Client: Which surface of the target does this nanobody cover?

Target, a bacterial DUF5615 domain-containing protein: MSAMRFLLDENVDVLYHTQLLEREPTIVAWMVGTPGAPPKGTLDPTILVWCERNSFILVTNNRHSMPAHLQDHLAQGQHIPGIFILNAKMSVGETIEELLLIWGASHEQEYRDNIWFLPVSS

Starting binder: QLQLVESGGGLVQAGGSLRLSCTASGSTYIMGWFRQGPGKEREFVASIKWSDGSTYYVDSVKGRFTISRDNAKNTLYLQMNSLKSEDTAVYYCAALSASYQTLVRHWGKGTRVTVSS

Computed backbone of the complex, before any changes:
């Protein structure tokens, strides 16, 4: 069983969080702005540090600046369990199905220090 | 383009067994099974990491279903035992392939399983 934990960025539709937990209640998925998570407005570099310290994979729709933020983060000798960038053209349901496949089968370190783009429908 | 072809569905009595197969036309990263019952949303059933065979099952099928793979045949299996009427659904093979740090999802066309009481 995967111990992967997801932090959903504040700009990710709350429906992703709701649907993910509805489909798999045992998954650890938090949203920025909820108790225990970084507050809304937290800058991306700080989010990456928080994810490293707390062992969360970041789920975000920020494809423009996140690659540069990750590069800066790694250049400082820091790490992160991974970053998933969502595709807003895909439905919430399709994205949740992909996240469940990843969560179910993946090892905790599998996506370390990388950005992965989700989902691309055929 | 990756293609997934399922087989093995059919009509079976409650308490019976079926084995589903899914052959992929190319390399996969993660494969799994989803199912969609009448009037219901498609739901996740099980997944397997292609490289090392690590598996996950939803609670409703644990102990009854077994997901496995045959690397040489590039084929995914779902062994379904102790079938219940609630398992009646179209079963879909799903795969994730990786390209340039992009996870591309693929679906099979589905195979129908009907469990009669």
């Amino acid at each position: 069983m995967s111990a992967m934990r997801f932090l959903l960025d504040e700009n990710v539709d709350v429906l992703y969080h709701t649907q993910l937990l509805e489909r798999e209640p045992t998954i650890v998925a938090w949203m920025v702005g909820t108790p225990g998570a970084p507050p809304k407005g937290t800058l991306d570099p700080t989010i990456l540090v928080w994810c490293e310290r707390n062992s969360f994979i970041l789920v975000t729709n920020n494809r423009h600046s996140m690659p540069a933020h990750l590069q800066d983060h790694l250049a400082q000798g820091q790490h992160i369990p991974g970053i998933f960038i969502l595709n807003a053209k895909m439905s919430v349901g399709e994205t949740i199905e992909e996240l469940l496949l990843i969560w179910g089968a993946s090892h905790e370190q599998e996506y370390r220090d990388n950005i992965w783009f989700l989902p691309v429908s055929s | 383009q990756l293609q997934l072809v399922e087989s093995g569905g059919g009509l079976v009595q409650a308490g019976g067994s079926l084995r589903l197969s899914c052959t992929a036309s190319g390399s996969t990263y993660i494969m799994g099974w989803f199912r969609q019952g009448p009037g219901k949303e498609r739901e996740f059933v099980a997944s397997i990491k292609w490289s090392d065979g690590s598996t996950y099952y939803v609670d409703s099928v644990k102990g009854r279903f077994t997901i496995s793979r045959d690397n040489a045949k590039n084929t995914l299996y779902l062994q379904m035992n102790s079938l219940k009427s609630e398992d009646t659904a179209v079963y879909y093979c799903a795969a994730l392939s990786a390209s340039y740090q992009t996870l591309v999802r693929h679906w099979g066309k589905g195979t129908r399983v009907t469990v009669s009481s």

Consultant: It covers a helix bearing the target's Glu97, Leu101 and Ala105, nearby loops, and the strand from Asn114 to Phe117. Numbering is sequential along each chain, without an antibody scheme. The complexes are modelled, and every outcome is a prediction drawn from them, not a measurement.

Client: Call the best design so far the reference. How does the first trial, S47H+Y56F, compare?

Consultant: Binder Ser47 grazes the target helix, while binder Tyr56 hydrogen-bonds to target Glu24 and rests against Trp103 and Gly104. Predicted binding is far weaker, with no reliable pose. Histidine may crowd the helix, and phenylalanine lacks the bonding hydroxyl; either could be responsible.

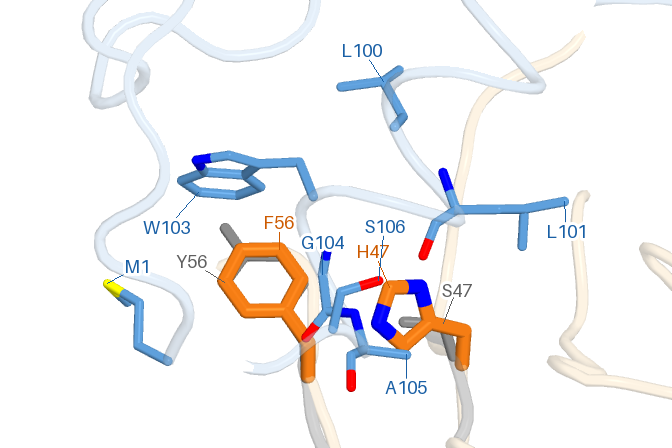
S47H+Y56F on the earlier pose near target Leu101, Trp103 and Gly104, with old side chains gray, new ones orange and target residues blue. Dashes in these pictures mark polar contacts in a single prediction; only those that persist from model to model count as bonds in the text.

Client: What about L103M+R105S?

Consultant: Binder Leu103 touches target Ile102, Trp116 and Leu118; binder Arg105 forms a salt bridge with target Glu94. The pair is far superior by the score and becomes the reference. Met103 keeps the backbone pairing with target Phe117 and trades Leu118 for Tyr111 and Pro119. Ser105 hydrogen-bonds to target Glu98 and Ser122, and binder His106 also reaches Ser122. Flexible methionine and small serine may together let the loop settle closer.

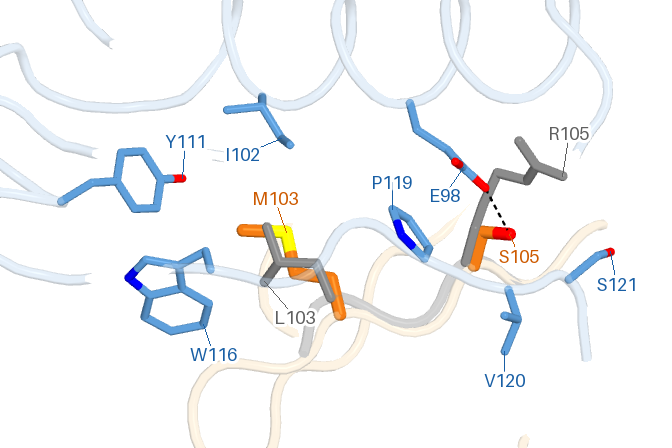
L103M+R105S beside target Glu98, Tyr111, Trp116 and Pro119.

Client: And Q101N?

Consultant: Binder Gln101 hydrogen-bonds to target Asn114, lies against Trp116 and pairs backbones with Phe117. The swap is predicted to be helpful and is carried forward. Asn101 keeps those interactions and bonds to the backbone of target Ile115. The shorter amide may suit this strand better, though glutamine also makes that bond in the starting design.

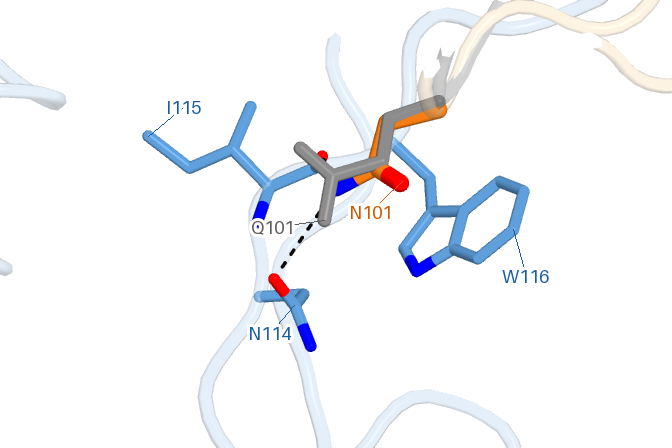
Q101N beside target Asn114, Ile115 and Trp116.

Client: How does T102I+M103L fare?

Consultant: Binder Thr102 brushes target Trp116 and Phe117; binder Met103 sits among target Ile102, Tyr111, Trp116 and Pro119. This variant is inferior by the score. Ile102 of the binder hardly engages, Leu103 loses target Tyr111 and Pro119, and backbone bonds to target Val120 vanish. Branched leucine may fit less well, but it is not changed alone.

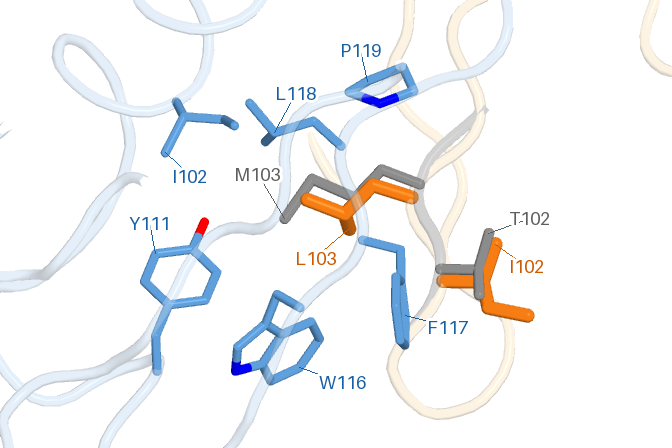
T102I+M103L near target Tyr111, Trp116, Phe117 and Pro119.

Client: What happens with Y29R+S47D?

Consultant: Binder Tyr29 nestles against and hydrogen-bonds to target Glu110 and Tyr111, while binder Ser47 skims the helix. Predicted binding is much weaker. The nanobody sits differently, with Arg29 bonding to the backbone of target Ala88, and Asp47 to target Ser91, Val92 and Gly93. Losing the ring or placing a charge near the nonpolar helix face may disfavor the original pose.

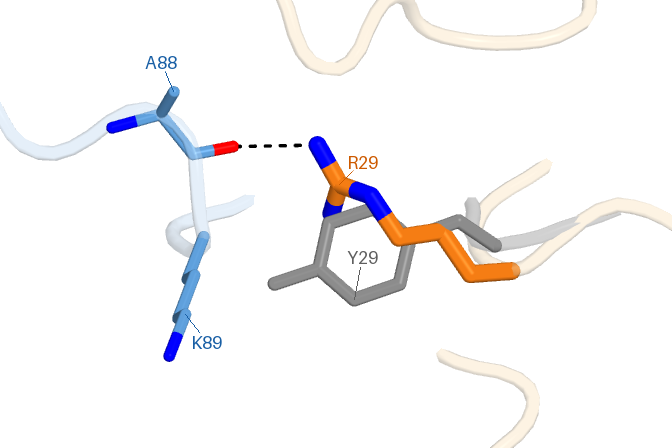
Y29R near target Ala88 and Lys89, with the old binder laid onto the new pose.

Client: And M103L+V104T?

Consultant: Binder Met103 reaches target Tyr111 and Pro119; binder Val104 only grazes target Pro119, Val120 and Ser122. The pair is predicted to be harmful. Thr104 stays peripheral, and Leu103 again gives up target Tyr111, Pro119 and the Val120 bond. Binder Tyr56 also loses its bond to target Glu24. Contacts gained elsewhere apparently do not compensate, and the repeated pattern points toward leucine.

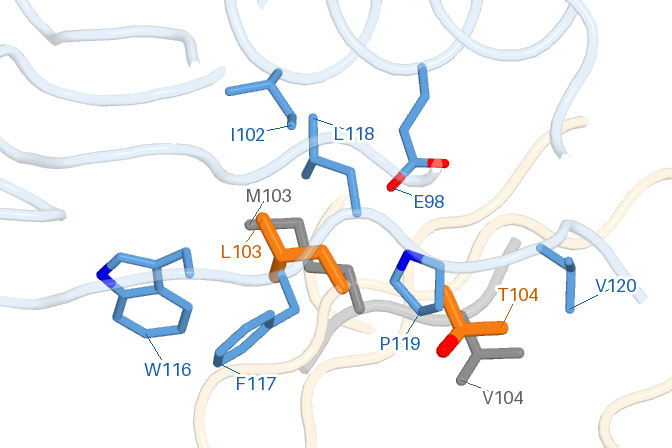
M103L+V104T near target Glu98, Trp116, Pro119 and Val120.

Client: What does T102V do?

Consultant: Binder Thr102 has only light contact with target Trp116 and Phe117. The swap is predicted to be harmless, about level with the reference, which stays unchanged. Val102 rests on target Phe117, but this small nonpolar contact seems to add little.

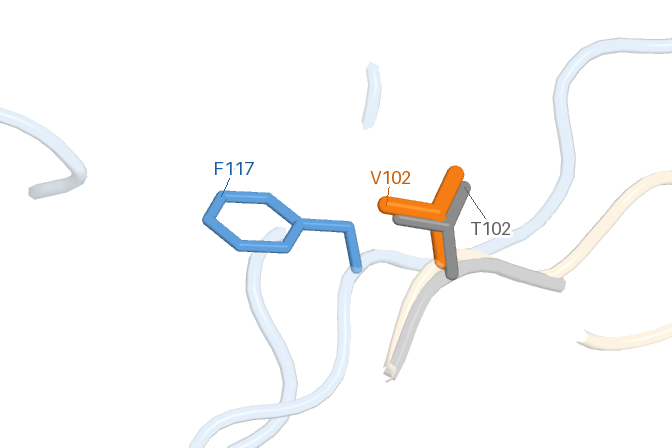
T102V beside target Phe117.

Client: And Y56E?

Consultant: Binder Tyr56 covers target Met1, Trp103 and Gly104 and bonds to Glu24. By the score, the variant is far inferior, and no dependable pose emerges. Glutamate probably sacrifices the aromatic packing and may repel target Glu24.

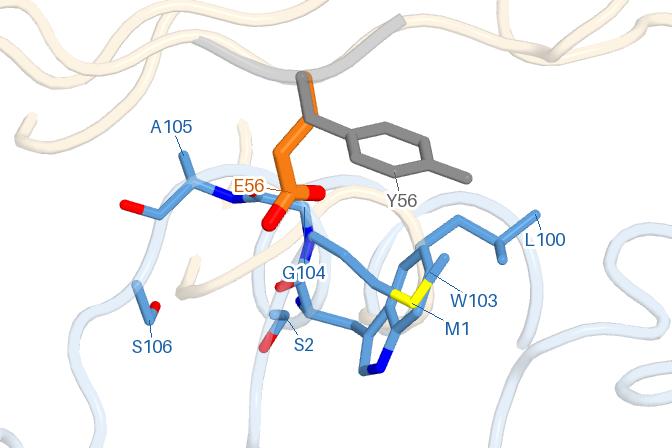
Y56E on the earlier pose, near target Met1, Trp103 and Gly104.

Client: How about V104T+S105R?

Consultant: Binder Val104 lies at the interface's edge, while binder Ser105 bonds to target Glu98, Val120 and Ser122. Predicted binding is weaker. Thr104 still scarcely touches the target. Arg105 forms salt bridges with target Glu94 and Glu97 but loses the Glu98 and Val120 bonds, suggesting that close fit matters more here than charge pairing.

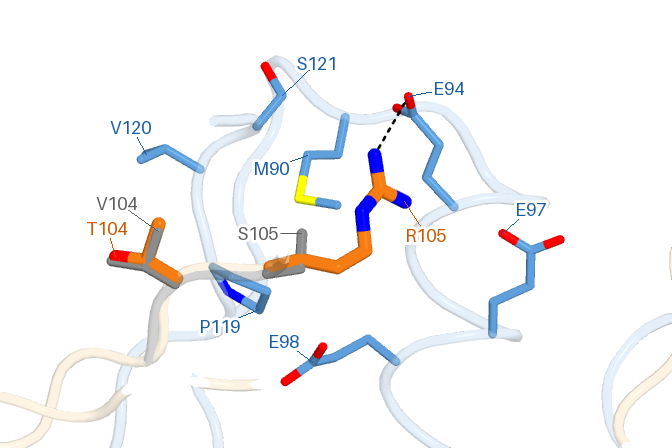
V104T+S105R near target Glu94, Glu97, Glu98 and Val120.

Client: What comes of I30N?

Consultant: Binder Ile30 presses against target Leu101 and Ala105. This swap is predicted to be very harmful, leaving the nanobody's placement uncertain. A polar amide likely finds too few bonding partners on that hydrophobic patch.

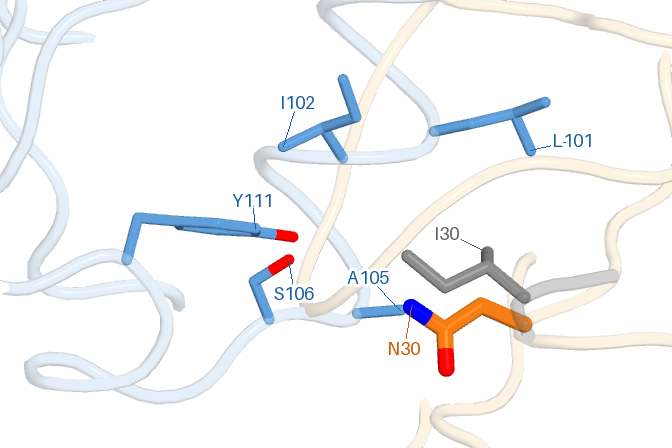
I30N on the earlier pose, near target Leu101 and Ala105.

Client: And M103I+V104W?

Consultant: Binder Met103 occupies the patch around target Tyr111 and Trp116, and binder Val104 brushes the target's tail. The result is far inferior by the score, without a trustworthy pose. Isoleucine's branching near the backbone or tryptophan's bulk could disturb the pairing with the target strand.

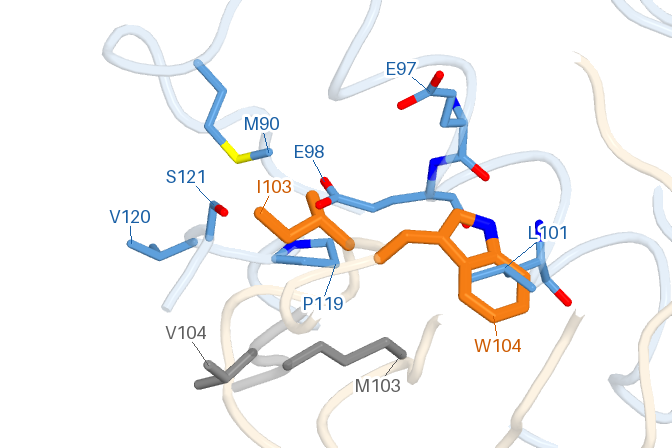
M103I+V104W on the earlier pose, near target Glu98, Pro119 and Val120.

Client: What about I30Y+K49L?

Consultant: Binder Ile30 meets target Leu101 and Ala105; binder Lys49 touches that alanine and forms a salt bridge with target Glu110. Predicted binding is far weaker, and the new contacts cannot be placed. Tyrosine may be too large, and leucine cannot pair with glutamate, but their effects are not separable.

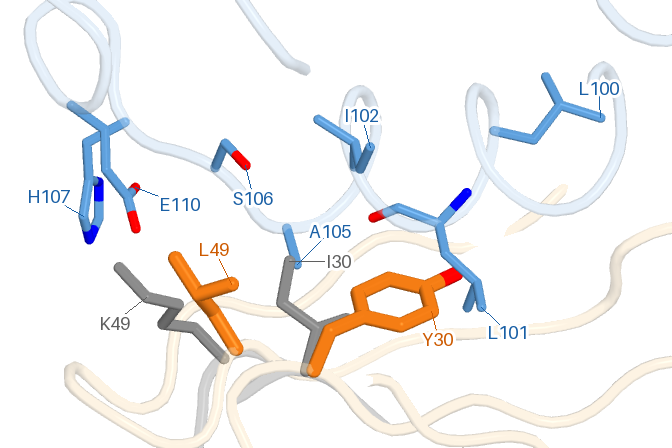
I30Y+K49L on the earlier pose, near target Leu101, Ala105 and Glu110.

Client: How does N101R+M103L compare?

Consultant: Binder Asn101 bonds to target Asn114 and Ile115, and both it and binder Met103 pair backbones with target Phe117. Together the swaps are predicted to be very harmful, with no convincing pose. The drop exceeds those of the other M103L trials, so long, charged arginine may fit this strand poorly.

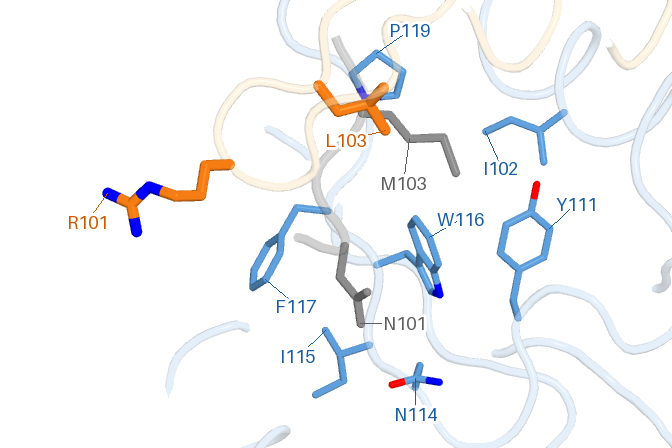
N101R+M103L on the earlier pose, near target Asn114, Ile115 and Trp116.

Client: And K49F+M103F?

Consultant: Binder Lys49 pairs with target Glu110, while binder Met103 lies against target Ile102, Tyr111, Trp116 and Pro119. By the score this is far inferior, and its pose is unresolved. The missing positive charge, a rigid ring replacing methionine, or both could explain it.

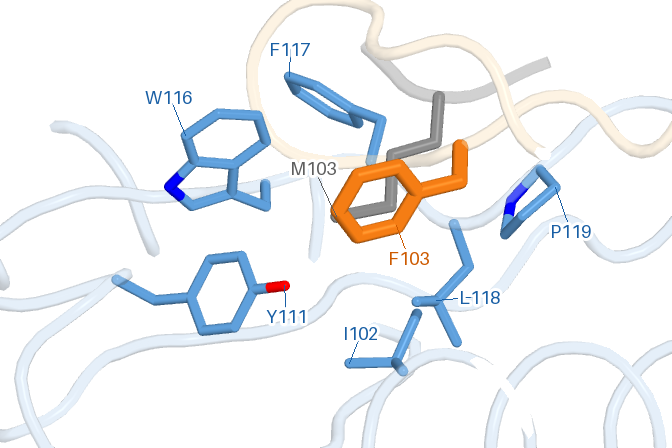
M103F on the earlier pose, near target Ile102, Tyr111 and Trp116.

Client: What does L96G do?

Consultant: Binder Leu96 contacts target Leu101, Ile102 and Pro119. Predicted binding is much weaker, with no reliable placement. Glycine probably leaves a gap in the hydrophobic interface and may loosen the binder's loop.

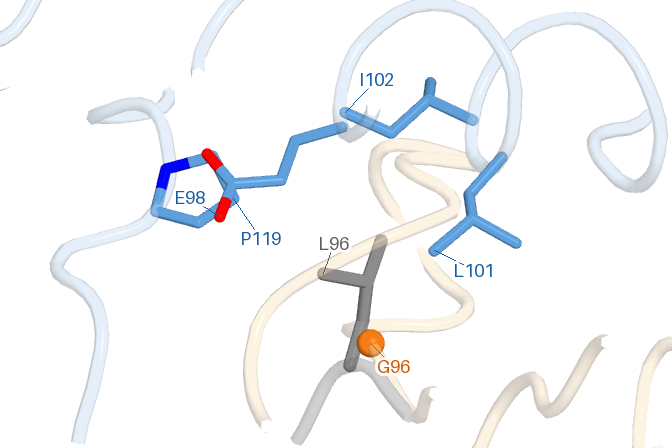
L96G on the earlier pose, near target Leu101, Ile102 and Pro119.

Client: And T55N+T102V?

Consultant: Binder Thr55 has no consistent target contact; binder Thr102 skims target Trp116 and Phe117. The pair is superior by the score and becomes the reference. Asn55 grazes target Met1 and Gly104, and Val102 rests on target Phe117. Binder Ser47 now meets target Leu101 and bonds to the Ala105 backbone, while binder Ala98 touches target Trp116. Since T102V alone is neutral, Asn55 or the combination likely helps, though its faint contacts do not explain how.

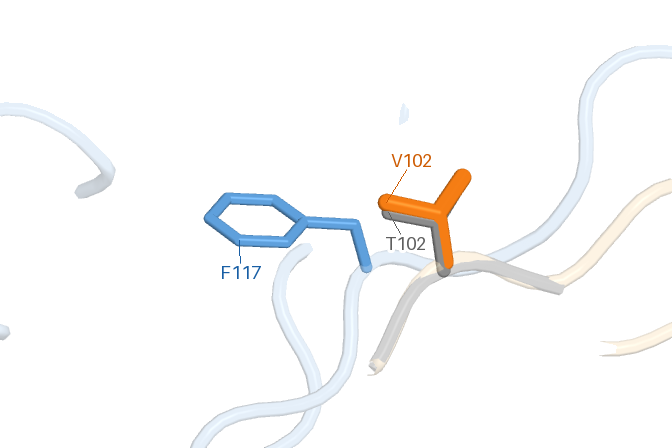
T102V beside target Phe117.

Client: Which design is best overall?

Consultant: The one carrying T55N+Q101N+T102V+L103M+R105S. Its predicted binding is far stronger than the starting design's, with a confidently modelled interface.

Final binder: QLQLVESGGGLVQAGGSLRLSCTASGSTYIMGWFRQGPGKEREFVASIKWSDGSNYYVDSVKGRFTISRDNAKNTLYLQMNSLKSEDTAVYYCAALSASYNVMVSHWGKGTRVTVSS

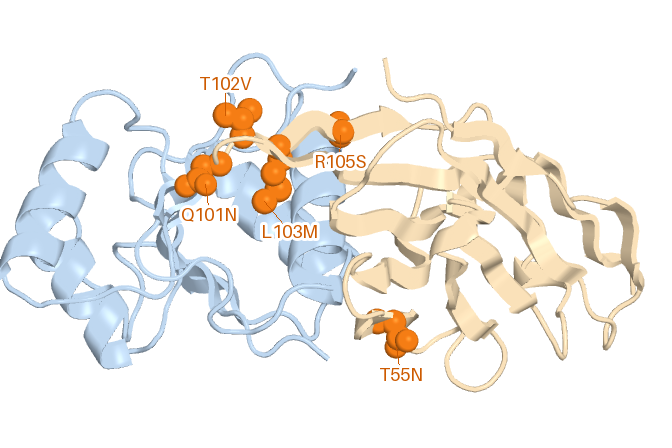
The final complex, with the target pale blue, the binder pale orange and side chains that differ from the start as orange spheres.

Client: So what does this target want from a binder?

Consultant: The predictions favor aliphatic side chains at binder positions 30 and 96 against the helix around target Leu101, and tyrosine at binder position 56 beside target Trp103. Binder Tyr29 and Lys49, both engaging target Glu110, look worth keeping, as does small Ser47, though that evidence comes from paired swaps.

Along the target's strand and tail, they favor a binder loop that pairs backbones, with a short amide at 101, flexible methionine at 103 and small, polar serine at 105. Valine suits binder position 102 when accompanied by Asn55.

They argue against giving the binder asparagine at 30, glutamate at 56 or glycine at 96. Less certainly, because those swaps come in pairs, they also disfavor arginine at 101 or 105, branched or aromatic residues at 103, and bulky rings at 30 or 104.